A binder for this site on the putative nuclease HARBI1 from Neoptera had to cover nonpolar side chains from helices and loops while accommodating the charged groups and loop backbone around them. Burying the former is generally favorable, whereas burying the latter without a partner carries a cost.

Target sequence: MVFITLRFLATGCFLQSVGDISGVDKSTTSRVITKVTRAIASLSKDFIKMPMGVEDRNSKAQGFYNICRFPRCIGAVDCTHVKIQSPGGANAENYRNRKGFFSFNVQAICDSDLKISNIVCRWPGSTHDSMIFRNSRVKAEFENGVYGNNLLLGDSGYGVKPYLITPLANPTTRAENLFNEAQIRTRNPIERCFGVLKRRFPILATGIRLNVDKVEAIEV

The starting design was a helical minibinder of 87 residues: MDEDEEEVEEILERYFRKDDPSIQEIFVIFVMFEAILDSSRELAERLARRMKEYLERQAEDGDEETREFAREVYDIMLDRLRRRERR

Backbone model:
Amino acid sequence: MVFITLRFLATGCFLQSVGDISGVDKSTTSRVITKVTRAIASLSKDFIKMPMGVEDRNSKAQGFYNICRFPRCIGAVDCTHVKIQSPGGANAENYRNRKGFFSFNVQAICDSDLKISNIVCRWPGSTHDSMIFRNSRVKAEFENGVYGNNLLLGDSGYGVKPYLITPLANPTTRAENLFNEAQIRTRNPIERCFGVLKRRFPILATGIRLNVDKVEAIEV
Amino acid sequence: MDEDEEEVEEILERYFRKDDPSIQEIFVIFVMFEAILDSSRELAERLARRMKEYLERQAEDGDEETREFAREVYDIMLDRLRRRERR
Repeated sequence: MVFITLRFLATGCFLQSVGDISGVDKSTTSRVITKVTRAIASLSKDFIKMPMGVEDRNSKAQGFYNICRFPRCIGAVDCTHVKIQSPGGANAENYRNRKGFFSFNVQAICDSDLKISNIVCRWPGSTHDSMIFRNSRVKAEFENGVYGNNLLLGDSGYGVKPYLITPLANPTTRAENLFNEAQIRTRNPIERCFGVLKRRFPILATGIRLNVDKVEAIEV
Repeated sequence: MDEDEEEVEEILERYFRKDDPSIQEIFVIFVMFEAILDSSRELAERLARRMKEYLERQAEDGDEETREFAREVYDIMLDRLRRRERR
């Protein structure tokens, strides 16, 4: 189940990005990505969900509270780079990240049990984490009250919001340092989730080596 | 102990001087409360009292989401203080 769910996640996210990627080769590549990800996305909708009702959200919040007593947290959000071959074309450099390799920048939210609740993988590797979140459906849902007064935890690369708590930039007291330590420990599940994901699917760490034009032929 | 008292006073002055603390600052207060509860119940109660005073102020322009979060934190503080008493 975990392997099947993780494969669907990686592939399903490419479907969501087909119509939104501007400047990418519009021809065969878009159609290929659409066909493959459509077939797999139909299966992923049942497994990757943010907590829906009050009871479900409270259960998720209890899990995070048990780590370092952060109340109301229902998810830890972070991004990871999934290495790809250069896509070629005029906009290939949009996919080069700060470490110099080509990638997709993939955002995920997980619960305290390392289960993925939400994923966005339509953004080129040069895209900053906060921009991905700013343009995500989950951000809109938080701001429209879908998750009540529940919170996400993110790293300092996200902007702090009433619903998205990040570490303090310049802690000066012991309490402020303890807050940052607790915040980082409570977010640890998302880092562990990415670690498990890349160990189980080494291609996500070592890079997708296939030509973009032939992506539809690969089932991982 | 004297270092804890100085830190409590510093945090309370800095965070409540601005009228409304942020959600991060409320979390910092809670972390401090948990860190000192075992060593100084009196200082922990001082933190809880300042949170209560913040919640009792009427803030017509206040951030309702932040105040709701502070109320939840205060309820946790009270529960923790009660559990300490029974021991």

All structures and effects reported here were computed, and none was measured. Each mutant carried one or two replacements in the binder and was compared with the baseline, the best design up to that point.

## Mutant 1: Q24T and F27V

Both replacements lay in helix 2. Gln24 had hydrogen-bonded to the backbone of target Thr166 and touched Val160, Leu168 and Phe179, while Phe27 had rested against target Phe70, Pro71, Leu151, Ile165 and Phe179. Predicted binding was severely impaired. No reliable pose emerged, perhaps because the shorter side chains left these surfaces uncovered.

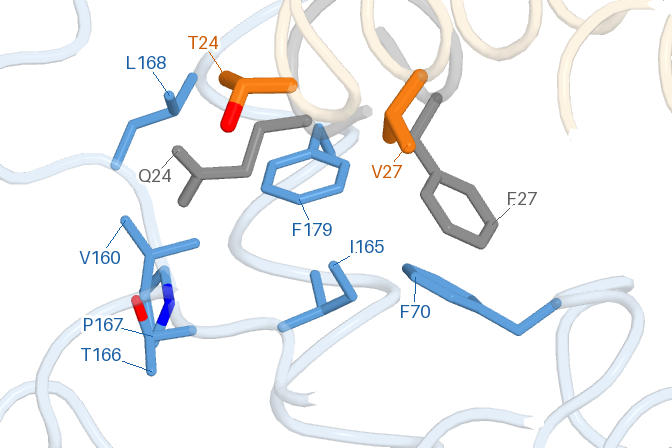
Q24T and F27V overlaid on the baseline pose near target Phe70, Thr166 and Phe179, with old side chains gray, new ones orange and target residues blue. The close-ups each come from a single predicted structure, whose polar contacts are dashed; the text counts only contacts that most of the models share.

## Mutant 2: Q24M

This replacement removed the amide with which Gln24 had bonded to target Thr166. Predicted affinity worsened sharply, and the binder could not be placed with confidence. Methionine has similar reach but cannot donate a side-chain hydrogen bond, which suggested that packing alone was insufficient here.

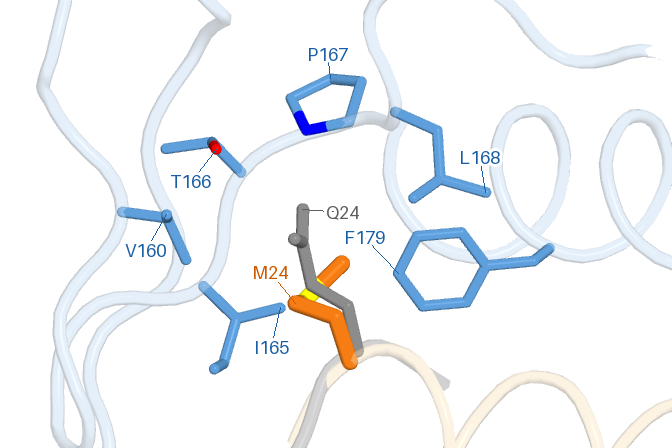
Q24M overlaid on the baseline pose beside target Val160, Thr166 and Leu168.

## Mutant 3: R14H and F30Y

Arg14 in helix 1 had formed a hydrogen bond with target Thr172 and a salt bridge with Glu176; Phe30 in helix 2 had lain against target Arg69. The mutant showed essentially unchanged predicted binding and was not kept. His14 made no stable contact, whereas Tyr30 bonded to the Arg69 backbone and touched target Pro71. Some packing was lost elsewhere, so gains and losses may have cancelled.

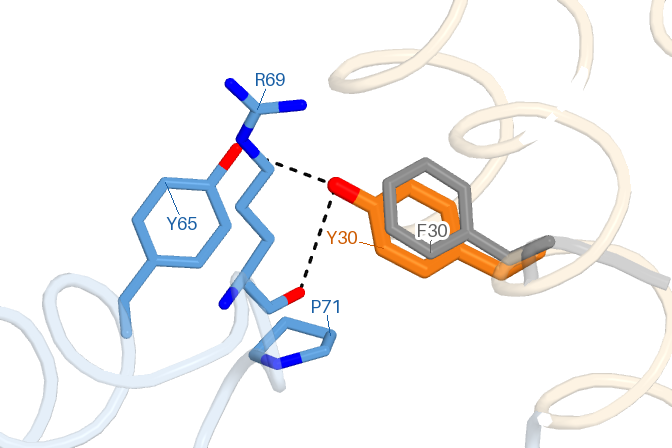
F30Y with target Tyr65, Arg69 and Pro71.

## Mutant 4: V28N

Val28 in helix 2 had sat against target Ala175, Glu176 and Phe179. The mutant fell far short of the baseline in the prediction and had no dependable pose. A polar amide probably suited this largely nonpolar contact poorly.

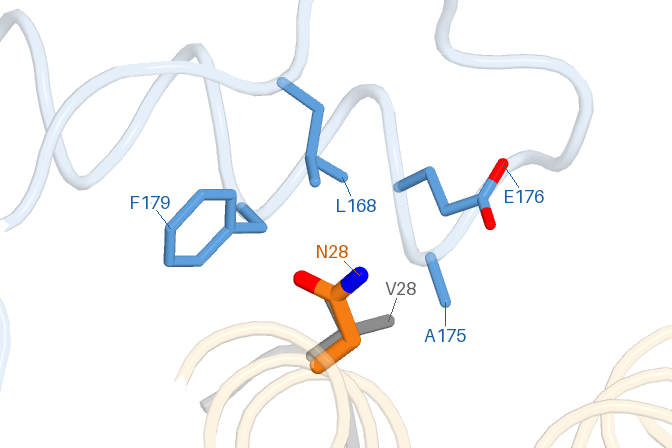
V28N overlaid on the baseline pose near target Ala175, Glu176 and Phe179.

## Mutant 5: F27W and V28Y

These replacements enlarged two neighbors, Phe27 and Val28, that had both touched target Phe179. Predicted binding worsened, and the pose was uncertain. Crowding against the target helix was plausible, although the two effects could not be separated.

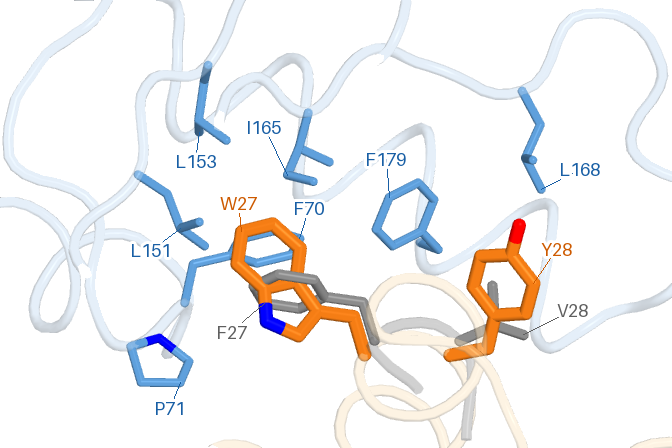
F27W and V28Y with target Phe70, Leu151, Ile165 and Phe179.

## Mutant 6: E7D and E65M

Glu7 in helix 1 had touched target Thr173 and Arg174 and bonded to the backbone of Arg174 and Ala175. Glu65 in helix 4 had only grazed target Arg72 and Pro162. Predicted binding improved, and this mutant became the baseline. Asp7 formed a salt bridge with Arg174, Met65 packed against target Asn149, Pro162 and Tyr163, and binder Glu10 now reached Thr173. The charge pair, the added packing or both could have been responsible.

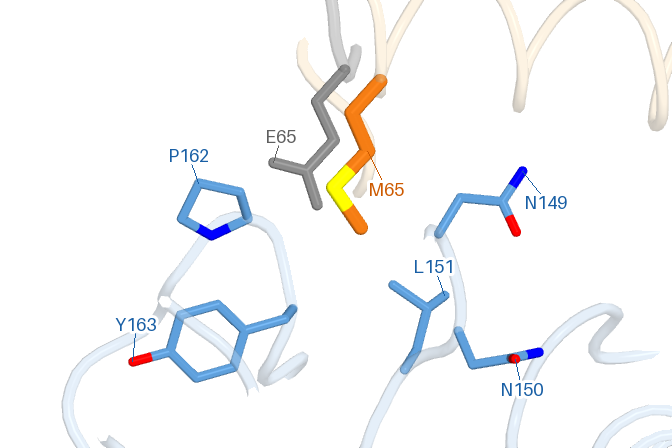
E65M with target Asn149, Pro162 and Tyr163.

## Mutant 7: F27Y and E72W

Phe27 had occupied the nonpolar patch around target Phe70, and Glu72 in helix 4 had formed a salt bridge with target Arg72. Predicted affinity declined. Tyr27 retained the packing and added a hydrogen bond to the backbone of target Pro71, while Trp72 touched target Arg72 and Asn149 without pairing charges. Binder Phe30 and Glu34 also lost contact with target Arg69. These losses may have outweighed the new bond.

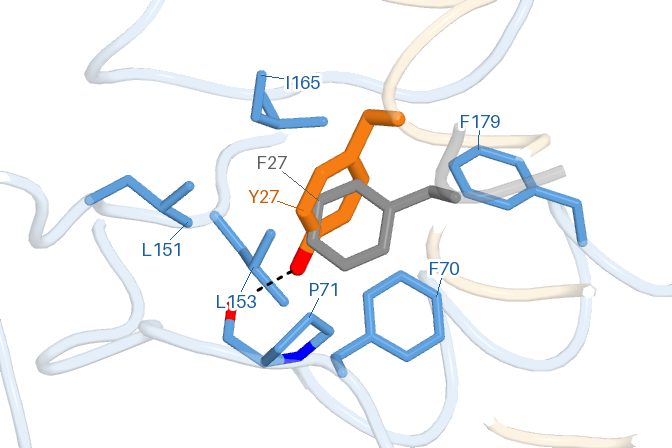
F27Y with target Phe70, Pro71, Leu151 and Phe179.

## Mutant 8: R14Y and Q24F

Aromatic rings replaced Arg14, the partner of target Thr172 and Glu176, and Gln24, the partner of target Thr166. The mutant showed much poorer predicted binding, with no credible pose. Loss of the Gln24 amide was a likely cause, given Q24M, but R14Y may have contributed.

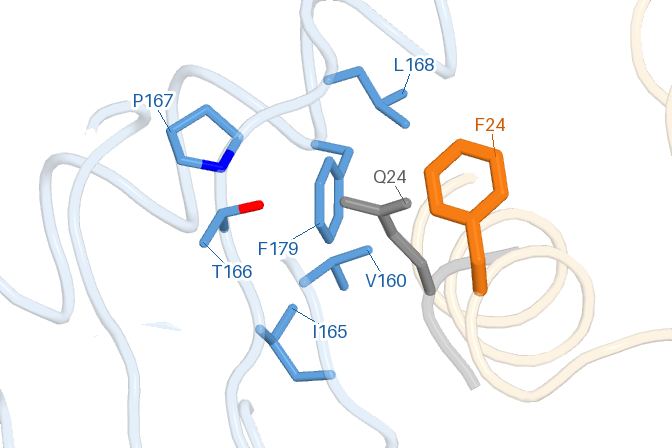
Q24F overlaid on the baseline pose near target Thr166, Leu168 and Phe179.

## Mutant 9: Q24N

This replacement shortened Gln24 by one methylene while retaining the amide that had bonded to target Thr166. In the prediction it underperformed the baseline by a wide margin and could not be reliably positioned. Together with Q24M, this implied that the position needed both the amide and the length to deliver it.

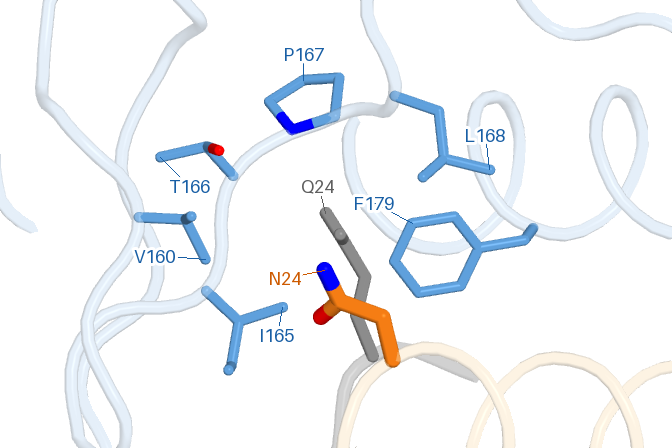
Q24N overlaid on the baseline pose near target Thr166, Pro167 and Leu168.

## Mutant 10: E9A

Glu9 in helix 1 had made no persistent contact with the target. Predicted binding with E9A worsened greatly, and no trustworthy pose was found. The contacts did not explain this result.

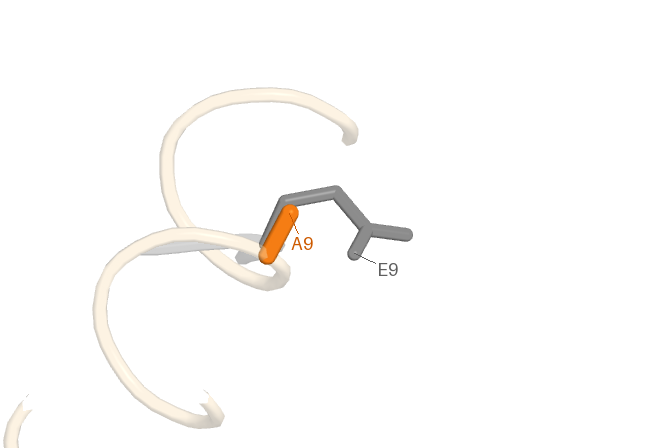
E9A, with no target residue near enough to be drawn.

## Mutant 11: I76Y

Ile76 in helix 4 had packed against target Tyr65 and Pro71. Predicted binding was strongly impaired, leaving the pose unresolved. The longer, rigid tyrosine may not have fitted the space available.

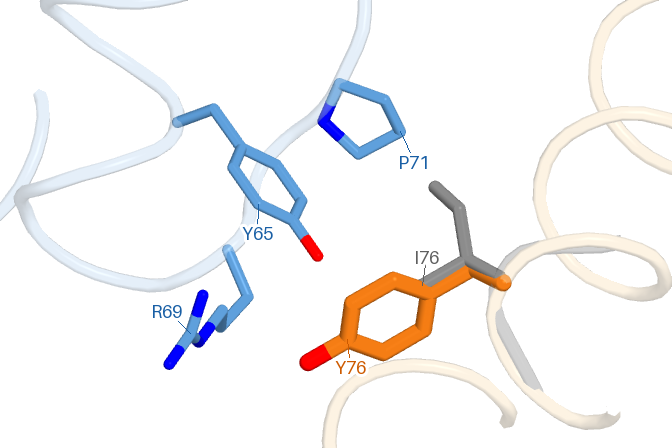
I76Y overlaid on the baseline pose near target Tyr65, Arg69 and Pro71.

## Mutant 12: E10H and F69D

Glu10 in helix 1 had touched target Thr173, and Phe69 in helix 4 had lain against target Pro71 and Arg72. Predicted affinity dropped steeply, without a convincing pose. Placing a carboxylate beside a nonpolar patch may have been costly, though neither replacement was tested alone.

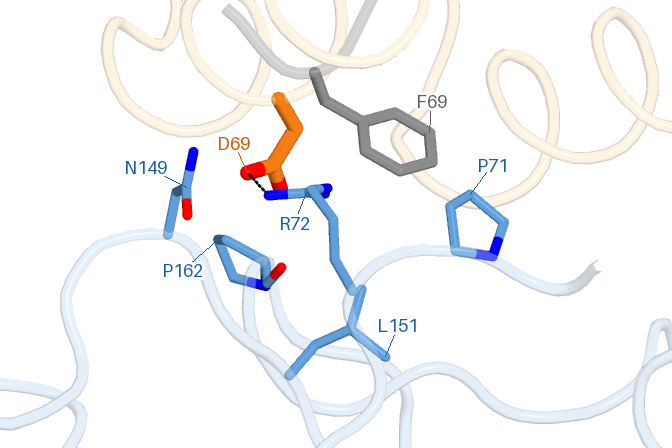
F69D with target Pro71, Arg72 and Leu151.

## Mutant 13: E10D and V73F

Glu10 had rested on target Thr173, while Val73 in helix 4 had only brushed target Pro71. The mutant showed poorer predicted binding. Asp10 scarcely reached Thr173, and Phe73 packed on Pro71 while binder Phe27 lost that contact, suggesting competition between the rings. Helix 1 gained a salt bridge to target Arg174 but lost contacts with Thr172 and Ala175.

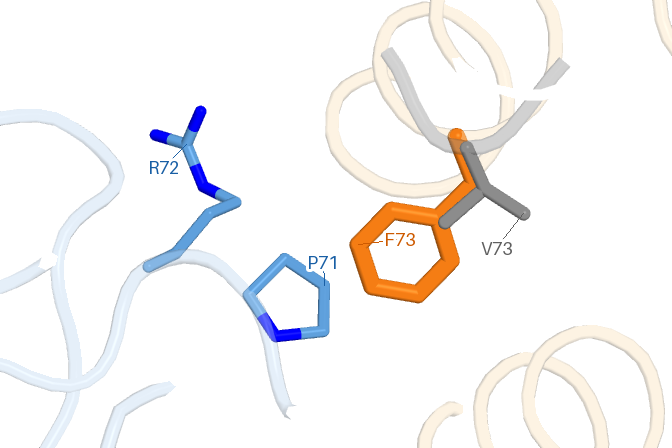
V73F with target Pro71 and Arg72.

## Mutant 14: E68S

Glu68 in helix 4 had made only marginal contact with target Arg72 and Asn149. The mutant outperformed the baseline in the prediction and replaced it. Ser68 hydrogen-bonded to Arg72 through both its side chain and its backbone, although binder Ile23 lost contact with target Pro162. The smaller residue probably let the arginine approach more closely.

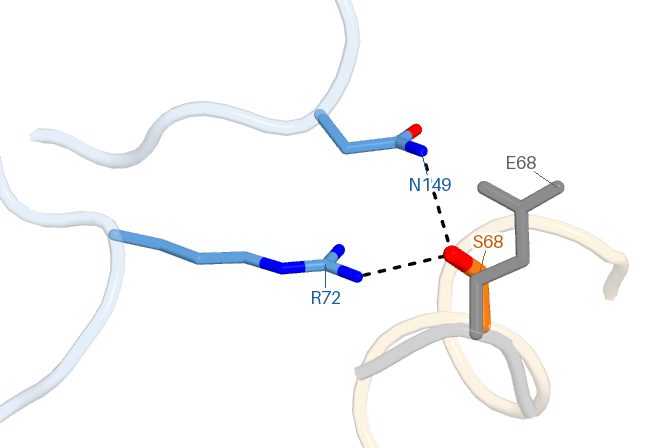
E68S with target Arg72 and Asn149.

## Mutant 15: I23M and Q24M

Ile23 in helix 2 had touched target Leu151 and Ile165, and Gln24 had still bonded to target Thr166. Predicted binding worsened markedly, with no well-defined pose. Because Q24M alone had behaved similarly on an earlier baseline, little could be inferred about I23M.

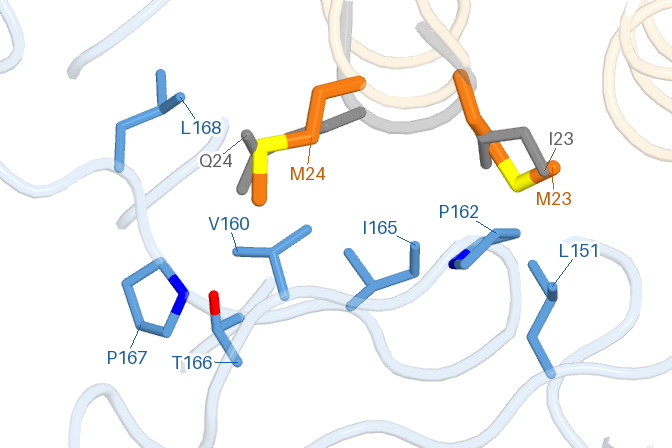
I23M and Q24M overlaid on the baseline pose near target Leu151, Ile165 and Thr166.

## Mutant 16: F27W and F69L

Phe27 had contacted target Phe70, Pro71, Leu151, Ile165 and Phe179, and binder Phe69 had touched target Pro71 and Arg72. Predicted binding improved, and both replacements were kept. Trp27 engaged the same residues with a larger ring, while Leu69 made no lasting target contact. Binder Ile23 and Gln24 gained packing on target Val160, although other contacts, including the Arg14 salt bridge, were lost. The smaller leucine may have made room for tryptophan, which had fared worse alongside V28Y, but neither replacement was isolated.

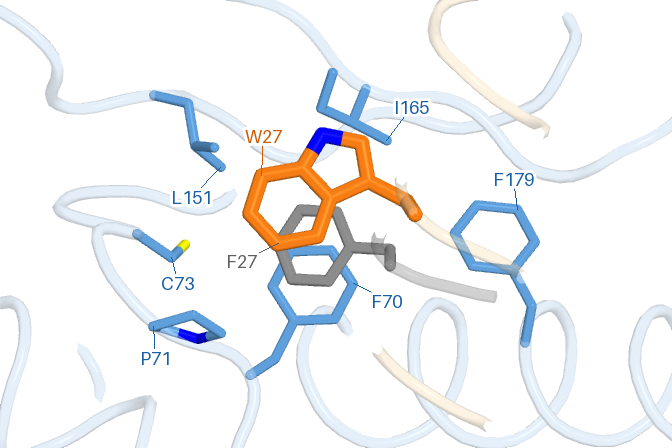
F27W with target Phe70, Pro71, Leu151, Ile165 and Phe179.

## Final design

Mutant 16 was the best design overall, combining E7D, F27W, E65M, E68S and F69L: MDEDEEDVEEILERYFRKDDPSIQEIWVIFVMFEAILDSSRELAERLARRMKEYLERQAEDGDEMTRSLAREVYDIMLDRLRRRERR

Its interface was modelled with confidence, and its predicted binding was far better than that of the starting design.

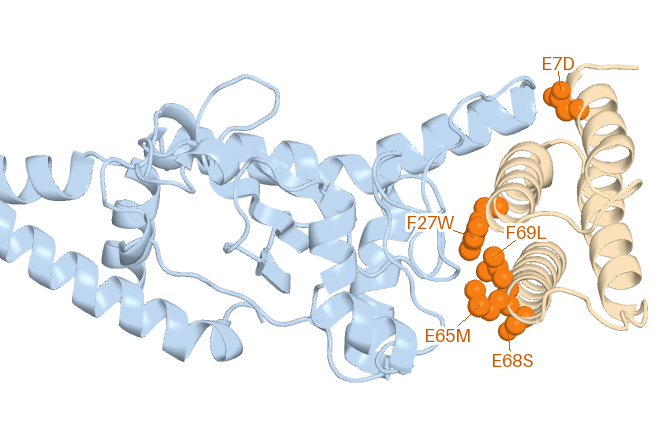
The final complex, with the target pale blue, the binder pale orange and side chains differing from the start as orange spheres.

## Requirements of the site

The predictions favored an interface built on binder helix 2. They called for glutamine at position 24 to reach the backbone of target Thr166, a large aromatic ring at 27 against the patch around target Phe70 and Leu151, and a compact nonpolar residue at 28 against target Ala175 and Phe179. Binder Ile23, Val31 and Met32 extended this packing.

At the edges, the predictions favored serine at 68 beside target Arg72 and retention of isoleucine at 76 against target Pro71. Aspartate at 7, facing target Arg174, and methionine at 65, on target Pro162, were favored as a pair, as were tryptophan at 27 and leucine at 69.

The predictions argued against shortening Gln24 or removing its amide, placing asparagine at 28 or tyrosine at 76, and, for reasons the contacts left unclear, replacing Glu9 with alanine. Added bulk at 28, 72 or 73 and aspartate at 69 were also disfavored, though only in combination with other replacements.